# Nanobody edits at a charged helical site on MJ0173

A surface rich in lysine, arginine and glutamate poses a particular problem for a binder: its charged groups are well solvated, and covering them is costly unless new polar partners replace the water. The site studied here, on the putative transcriptional regulatory protein MJ0173 from Methanocaldococcus jannaschii, mixed such residues with leucine and methionine across helices and a short connecting loop.

Target sequence: MVEDSFLTDTQIKVLKLRKKGLTQEEIAKMLGTSRANISMIEKRAKENIKKAYNTIKIYNRIMAPLSIEIEEGTDVLEIPDIVFKKADEEGIKVKYNTLELIELIKENASEFIEKRTVKKKFKIYILENGDLDVGGS

Starting nanobody (VHH) sequence: QVQLVESGGALVQPGGSLRLSCAASGFTLSNGVMRWYRQAPGKEREWVATIDSELGLTAYEDSVKGRFTISRDDARNTVYLQMNSLKPEDTAVYYCAKVLGYYDDDETYYSWGQGTQVTVSS

The two are predicted to dock like this:
Amino acid sequence: MVEDSFLTDTQIKVLKLRKKGLTQEEIAKMLGTSRANISMIEKRAKENIKKAYNTIKIYNRIMAPLSIEIEEGTDVLEIPDIVFKKADEEGIKVKYNTLELIELIKENASEFIEKRTVKKKFKIYILENGDLDVGGS
Amino acid sequence: QVQLVESGGALVQPGGSLRLSCAASGFTLSNGVMRWYRQAPGKEREWVATIDSELGLTAYEDSVKGRFTISRDDARNTVYLQMNSLKPEDTAVYYCAKVLGYYDDDETYYSWGQGTQVTVSS
């Protein structure tokens, strides 16, 4: 049963078959169409998934009760204390401990840091549920 | 441990029919994808047919479409290839295959049987 989504029934079918290791040509023969058409359907499905993910990220940033601008020159190891202090001031319990927070920053803000130093300012959004999103300014 | 055992290969005259079987053990066919391949002497192994259990869909290589039928019997944990209107070009060792690996990346691995010889000769 398919809930209302940006994926069409055909897109879902193609994604399921691809996940199972079928080639685009096999799927085309199964569905009575061309390989080129299957390729286009798969591409559009992946674009729809990416758009939906980005839509949720944008919405979460808009609705975030807090954002923190991390300035150039900041020591990456100090960032968790900055986040915890700000979240405490607003009564929000952050979902991550210090080590998890450092790892999240290294993974999602790598383009803004070099070694232990912030080289380009960026933002940390603190969501109402205590989750975090990292993005550029 | 996954094992696939093909059987049913024989010598037949052009225009004849054969039914190949692929008995599976070490897993169930319940939601898998099963394939038949064939390899003629001096040629590369080529895809023949695919069956998807979840969606009930089949696909065939163009030269066998309309002559060959892939099917399964879940109670016997067996996949079949019914081959009708056989031609000398169909002479090959036939293999069944199961995808073992996972999937949304490129690390797909197959389990192969030993093969069964089909010879179409007058």
């Amino acid at each position: 049963m398919v809930e209302d989504s940006f994926l069409t029934d055909t897109q879902i079918k193609v994604l399921k078959l691809r996940k199972k290791g079928l080639t685009q040509e096999e799927i085309a023969k199964m569905l009575g169409t061309s390989r080129a058409n299957i390729s286009m359907i798969e591409k559009r499905a992946k674009e729809n998934i990416k758009k939906a993910y980005n839509t949720i990220k944008i919405y979460n940033r808009i609705m975030a009760p807090l954002s923190i601008e991390i300035e150039e020159g900041t020591d990456v190891l100090e960032i968790p204390d900055i986040v915890f202090k700000k979240a405490d001031e607003e009564g929000i319990k952050v979902k991550y401990n210090t080590l998890e927070l450092i790892e999240l920053i290294k993974e999602n803000a790598s383009e803004f840091i070099e070694k232990r130093t912030v080289k380009k300012k960026f933002k940390i959004y603190i969501l109402e549920n205590g989750d975090l999103d990292v993005g550029g300014s | 441990q996954v094992q696939l055992v093909e059987s049913g290969g024989a010598l037949v005259q052009p225009g004849g029919s054969l039914r190949l079987s692929c008995a599976a053990s070490g897993f169930t066919l319940s939601n898998g994808v099963m394939r038949w391949y064939r390899q003629a002497p001096g040629k590369e192994r080529e895809w023949v047919a695919t069956i998807d259990s979840e969606l009930g869909l089949t696909a065939y290589e163009d030269s066998v479409k309309g002559r060959f039928t892939i099917s399964r019997d879940d109670a016997r944990n067996t996949v079949y290839l019914q081959m009708n209107s056989l031609k000398p070009e169909d002479t090959a060792v036939y293999y069944c295959a199961k995808v073992l690996g996972y999937y949304d990346d490129d690390e797909t691995y197959y389990s192969w049987g030993q093969g069964t010889q089909v010879t179409v000769s007058s």

All structures and outcomes were computed, not measured, so each statement about binding is a prediction from a modelled interface. Residues are numbered sequentially along each chain, not by an antibody scheme. Each variant was made from, and compared with, the best design so far, called the reference.

## The starting interface

Binder Arg35, in CDR1, formed a salt bridge with target Glu26 and a hydrogen bond to the backbone of target Gly21. Binder Trp47 and Thr50 also hydrogen-bonded to Glu26. Binder Asp52 and Glu54 paired with target Lys20, and binder Asp62 with target Lys29. Among the nonpolar contacts, binder Val33 lay against target Lys20 and Leu22, binder Leu55 against target Lys13 and Leu17, and binder Leu57 and Ala59 against target Met30. CDR3 was scarcely engaged.

## CDR3 and the target surface around Lys19

With the edits Tyr102 to Gly, Tyr103 to Phe and Asp104 to Thr, the complex was predicted to be slightly more stable. Binder Tyr102 had only grazed target Lys19, whereas Gly102 made a backbone-to-backbone hydrogen bond with target Gly21. Binder Phe103 rested on Lys19, which the tyrosine had not done. Position 104 remained out of steady contact, and binder Trp47 lost its hydrogen bond to target Glu26. Glycine may have let the backbone approach while the ring covered the lysine's hydrocarbon stem, but the edits were not separated. This variant became the reference.

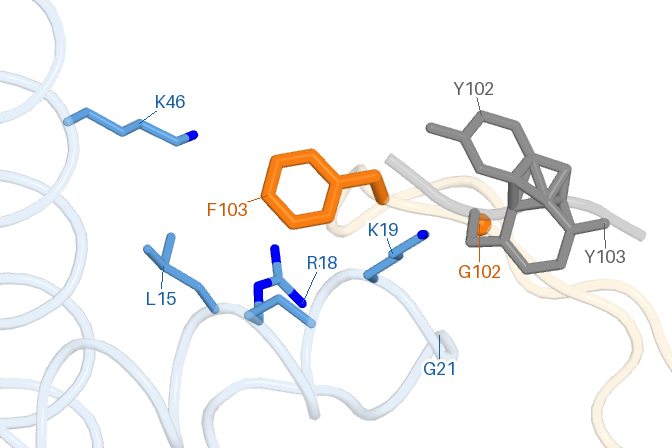
Tyr102 to Gly and Tyr103 to Phe near target Arg18, Lys19 and Gly21, with the old binder laid onto the new pose, old side chains gray, new ones orange and target residues blue. Only one of the repeated predictions is pictured each time, with dashes for its possible hydrogen bonds; some don't hold up in repeat predictions, and the text doesn't count them.

For Thr108 to Ser, the model expected that binding would probably fall. Binder Thr108 had no steady target contact, and the variant could not be placed reliably, so contacts offered no explanation. The reference was kept.

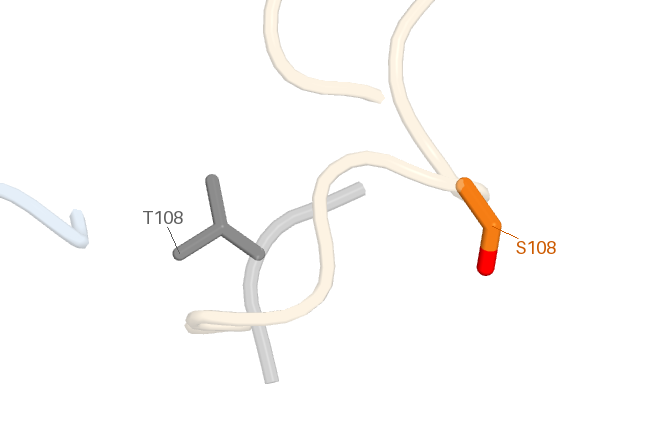
Thr108 to Ser, overlaid on the new pose, with no target residue near enough to draw.

When the binder underwent Phe103 to Leu, its complex was predicted to form slightly more readily. The phenylalanine had lain against target Lys19, while the smaller leucine found no lasting partner, which left the gain unexplained. Leu103 was carried forward.

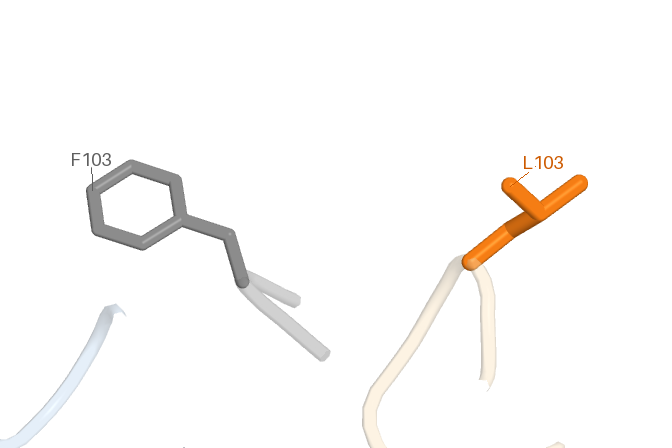
Phe103 to Leu, overlaid on the new pose, with no target residue in drawing range.

The net effect of Asn31 to Thr, Ser53 to Val, Leu103 to Phe and Glu107 to Met was to reduce predicted binding. None of these positions, spread over all three CDRs, touched the target steadily before or after. Elsewhere, binder Thr104 gained packing and a hydrogen bond at target Gly21, and binder Leu57 replaced Asp52 against target Leu17. Binder Val33 and Glu54, however, stopped packing against target Lys20, which may have outweighed those gains. The edits were not kept.

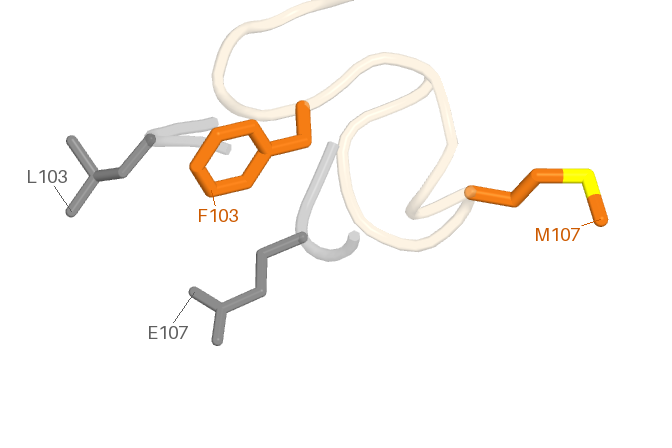
Leu103 to Phe and Glu107 to Met, overlaid on the new pose, with no target residue close enough to show.

The variant carrying Gly32 to Ala, Gly102 to Ser and Glu107 to Asp had a predicted affinity similar to that of the reference. None of the old residues had a steady contact in this reference, and of the new ones only Ser102 brushed the target, at Gly21. Binder Asp105 gained packing against target Arg18 and a salt bridge with target Lys46, but also approached the like charge of target Glu42. Attraction and repulsion may have offset each other. The reference was unchanged.

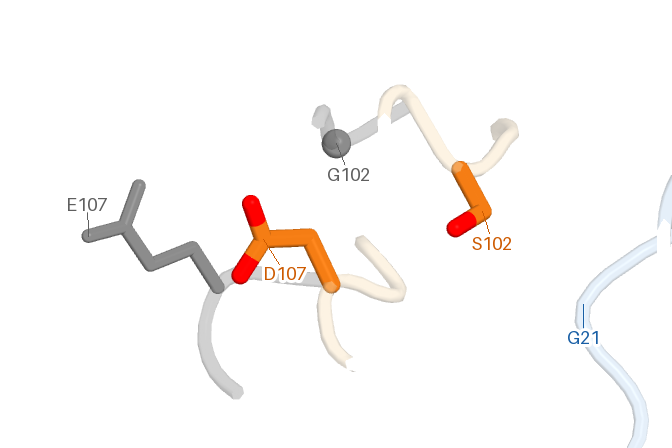
Gly102 to Ser and Glu107 to Asp, overlaid on the new pose, with target Gly21.

## Charged positions across the CDRs

The set Arg35 to Thr, Asp52 to Thr, Thr58 to Gly and Asp105 to Trp underperformed the reference by a large margin in predicted binding. In the reference, binder Arg35, Asp52 and Asp105 formed salt bridges with target Glu26, Lys20 and Arg18, respectively, while binder Thr58 only skimmed target Met30. The variant had no dependable pose. Replacing complementary charges with neutral side chains was a plausible cause, although no single edit could be blamed. All were discarded.

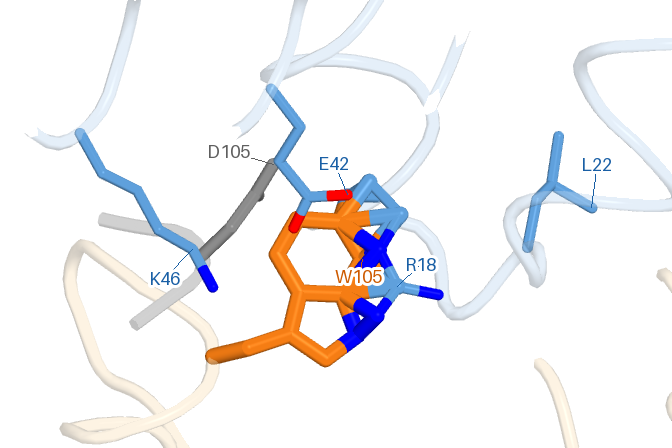
Asp105 to Trp, overlaid on the new pose, with target Arg18, Leu22, Glu42 and Lys46.

## CDR2 and the length of CDR3

With Ser53 to Val, Leu103 to Phe, Glu107 to Met and Tyr109 to Asn, the modelled complex was slightly more stable. Binder Phe103 lay against target Arg18 and Lys19, whose long side chains offer a ring some surface to cover, where leucine had made no steady contact. The other edited positions stayed unengaged. Binder Glu54 lost its packing against target Lys20, as did binder Leu55 against target Lys13 and Leu17.

Three of these edits had appeared in the earlier, weaker variant containing Asn31 to Thr. The difference therefore lay in keeping Asn31, adding Asn109, or both. This variant became the reference.

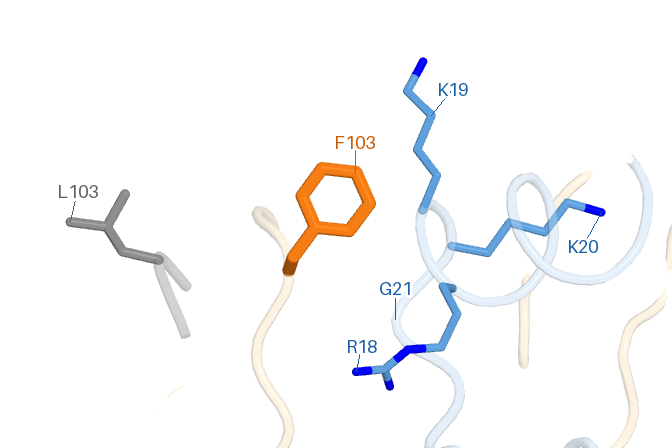
Leu103 to Phe, overlaid on the new pose, with target Arg18, Lys19, Lys20 and Gly21.

For Tyr110 to Val, the model expected binding to rise. Neither side chain contacted the target steadily, but other parts of CDR3 gained contacts: binder Val99 met target Gly21, binder Gly102 made a backbone-to-backbone hydrogen bond with target Lys19, and binder Phe103 reached target Leu15. The smaller, β-branched valine may have favored a loop shape that fitted the end of the target helix. Val110 was carried forward.

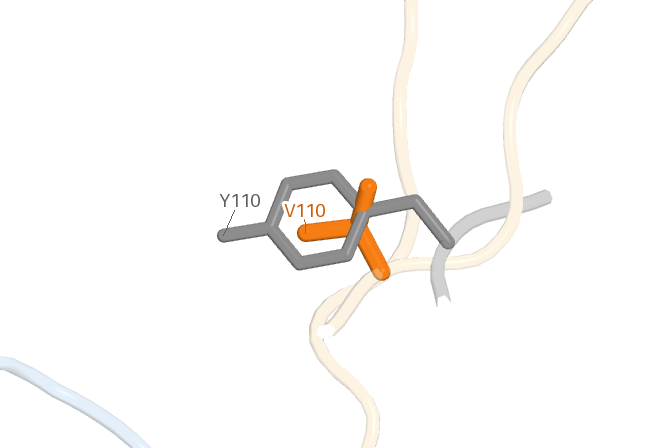
Tyr110 to Val, with no target residue near enough to draw.

## CDR1 and CDR2 opposite target Glu26 and Met30

When the binder underwent Arg35 to Tyr, its complex was predicted to form far less readily. Tyrosine still hydrogen-bonded to target Glu26, but the arginine's salt bridge and its bond to the target Gly21 backbone were gone. Binder Thr50 also lost its hold on Glu26, and binder Leu57 left target Leu17. New contacts from binder Glu54 and Leu55 around target Lys13 and Lys16 evidently did not compensate. This single edit suggested that a neutral hydroxyl could not replace a guanidinium group, which supplied both charge and hydrogen bond donors. Arg35 was retained.

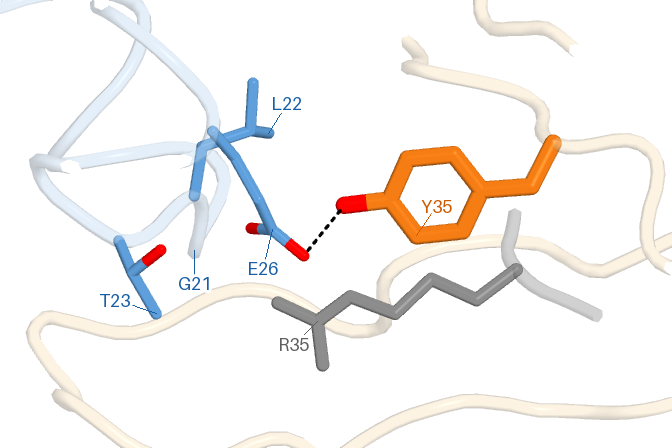
Arg35 to Tyr, with target Gly21, Leu22, Thr23 and Glu26.

What Arg35 to Ile, Leu57 to Trp and Ala59 to Ser did was to reduce predicted binding sharply. Binder Leu57 had covered target Leu17 and Met30, and binder Ala59 had sat against target Lys29 and Met30. No trustworthy pose emerged for the variant. Isoleucine could not supply the arginine's polar bonds, and a bulky tryptophan or polar serine may also have disturbed the nonpolar patch. The reference stood.

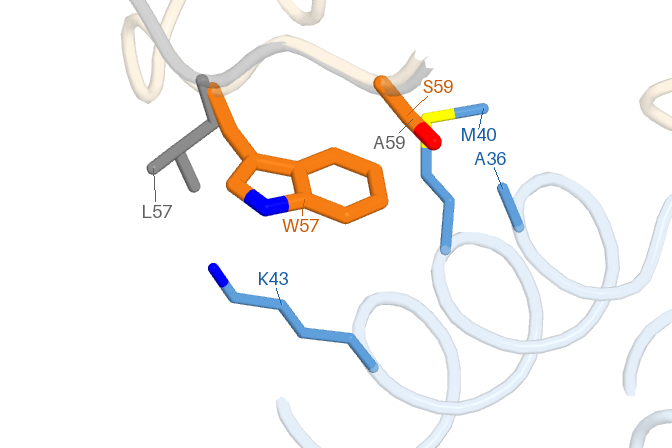
Leu57 to Trp and Ala59 to Ser, overlaid on the new pose, with target Ala36, Met40 and Lys43.

## The CDR3 contact face and the edge of CDR1

The Gly102 to Ser variant had about the same predicted affinity as the reference. Serine packed against target Lys19 in place of the glycine's backbone hydrogen bond. Binder Phe103 gained a backbone bond with target Arg18 and contact with target Lys46, while binder Arg35 lost its bond to target Gly21. The exchange appeared roughly even, and Gly102 stayed.

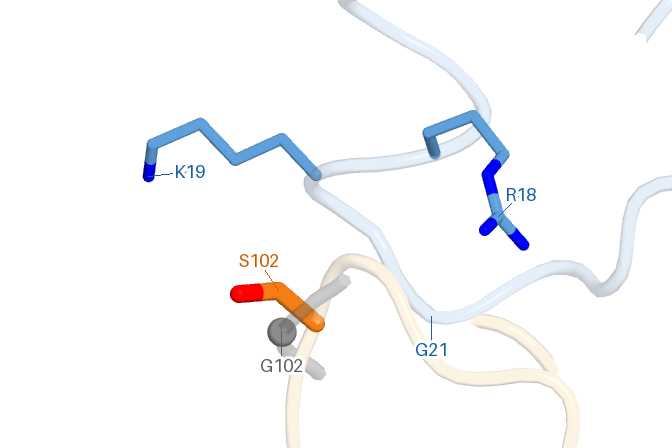
Gly102 to Ser, with target Arg18, Lys19 and Gly21.

The set Gly102 to Ser, Met107 to Asp and Val110 to Leu was predicted to underperform the reference. Binder Met107 by now lay against target Thr23 and Glu26, whereas aspartate only brushed target Gly21. Ser102 kept a hydrogen bond to target Lys19, and position 110 remained unengaged. Binder Trp47 and Thr50 gained contacts, but binder Leu57, Val99 and Phe103 parted from target Leu17, Gly21 and Leu15, respectively.

The Val99 and Phe103 contacts had arrived with Val110, so leucine may have undone its effect on the loop. An acid near target Glu26 may also have been unfavorable. The edits were not adopted.

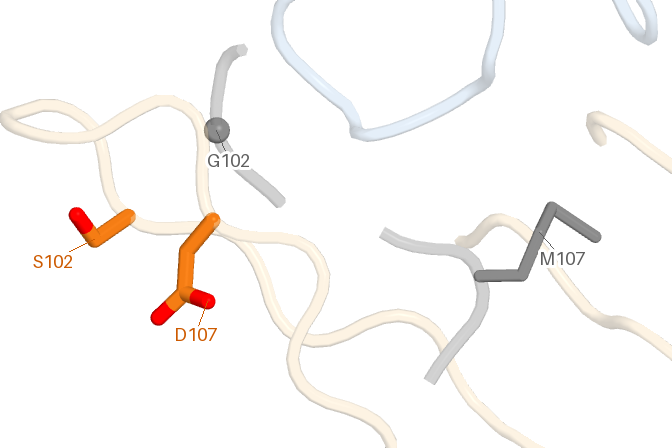
Gly102 to Ser and Met107 to Asp, overlaid on the new pose, with no target residue in drawing range.

With Leu29 to Ile, the complex was predicted to be about as stable as before. Neither isomer made steady contact with the target from this CDR1 position, and the reference was kept.

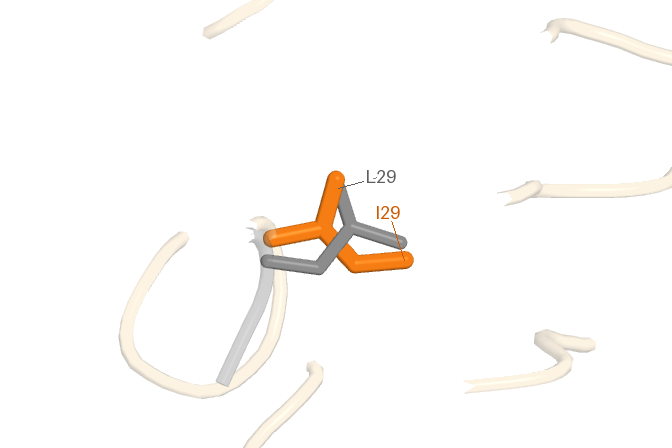
Leu29 to Ile, with no target residue close enough to show.

For Gly102 to Asn, Phe103 to Trp and Met107 to Gln, the model expected binding to hold. Binder Asn102 traded the backbone bond with target Lys19 for packing. Trp103 covered target Leu15, Arg18 and Lys19 as phenylalanine had, losing target Glu42 but adding a backbone bond with Arg18. Gln107 retained target Thr23 but not Glu26. Among other shifts, binder Trp47 gained contact with target Glu26, while binder Asp105 left target Thr23 and Gln24. Gains and losses seemed to balance, and the reference remained.

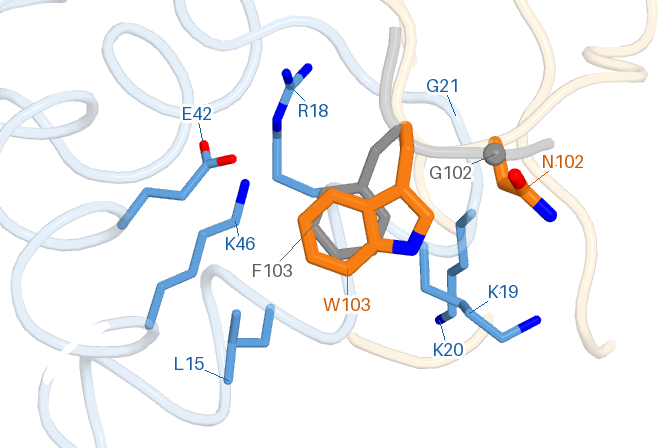
Phe103 to Trp and Gly102 to Asn, with target residues including Leu15, Arg18, Lys19 and Glu42.

## The complete interface

The best design was the reference established by Tyr110 to Val. It also carried Ser53 to Val, Tyr102 to Gly, Tyr103 to Phe, Asp104 to Thr, Glu107 to Met and Tyr109 to Asn. Its predicted binding was far better than that of the start, and its interface was modelled with moderate confidence.

Final sequence: QVQLVESGGALVQPGGSLRLSCAASGFTLSNGVMRWYRQAPGKEREWVATIDVELGLTAYEDSVKGRFTISRDDARNTVYLQMNSLKPEDTAVYYCAKVLGGFTDDMTNVSWGQGTQVTVSS

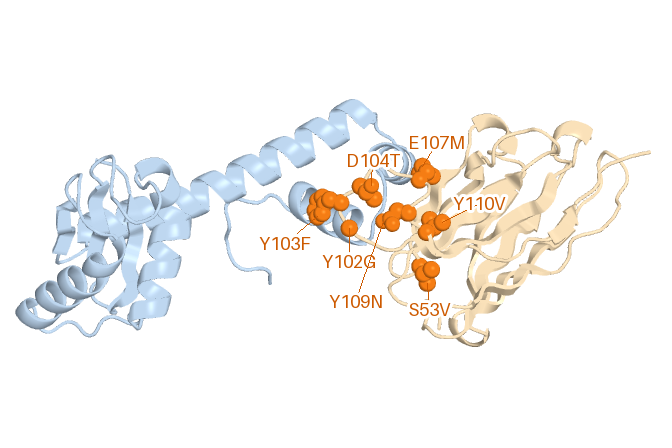
The final complex, with the target pale blue, the binder pale orange and side chains that differ from the start as orange spheres.

The predictions favored a binder that answered the target's charges, most clearly with Arg35 opposite target Glu26, supported by binder Thr50. Acidic binder residues at 52 and 54, 62, and 105 met target Lys20, Lys29 and Arg18, respectively. Small or medium nonpolar side chains at 33, 57 and 59 covered the patch around target Leu17, Leu22 and Met30. Of these binder positions, only 35 was tested alone.

In CDR3, the favored arrangement placed an aromatic ring at 103 over target Leu15, Arg18 and Lys19, a long neutral side chain at 107 beside target Thr23, and valine at 110, apparently shaping the loop. The ring's value depended on context, since leucine was slightly preferred in an earlier loop, while position 102 accepted serine about as well as glycine. The predictions argued most strongly against replacing Arg35, and more tentatively against removing the acidic partners, crowding the Met30 patch, shortening Thr108 to serine, or combining aspartate at 107 with leucine at 110.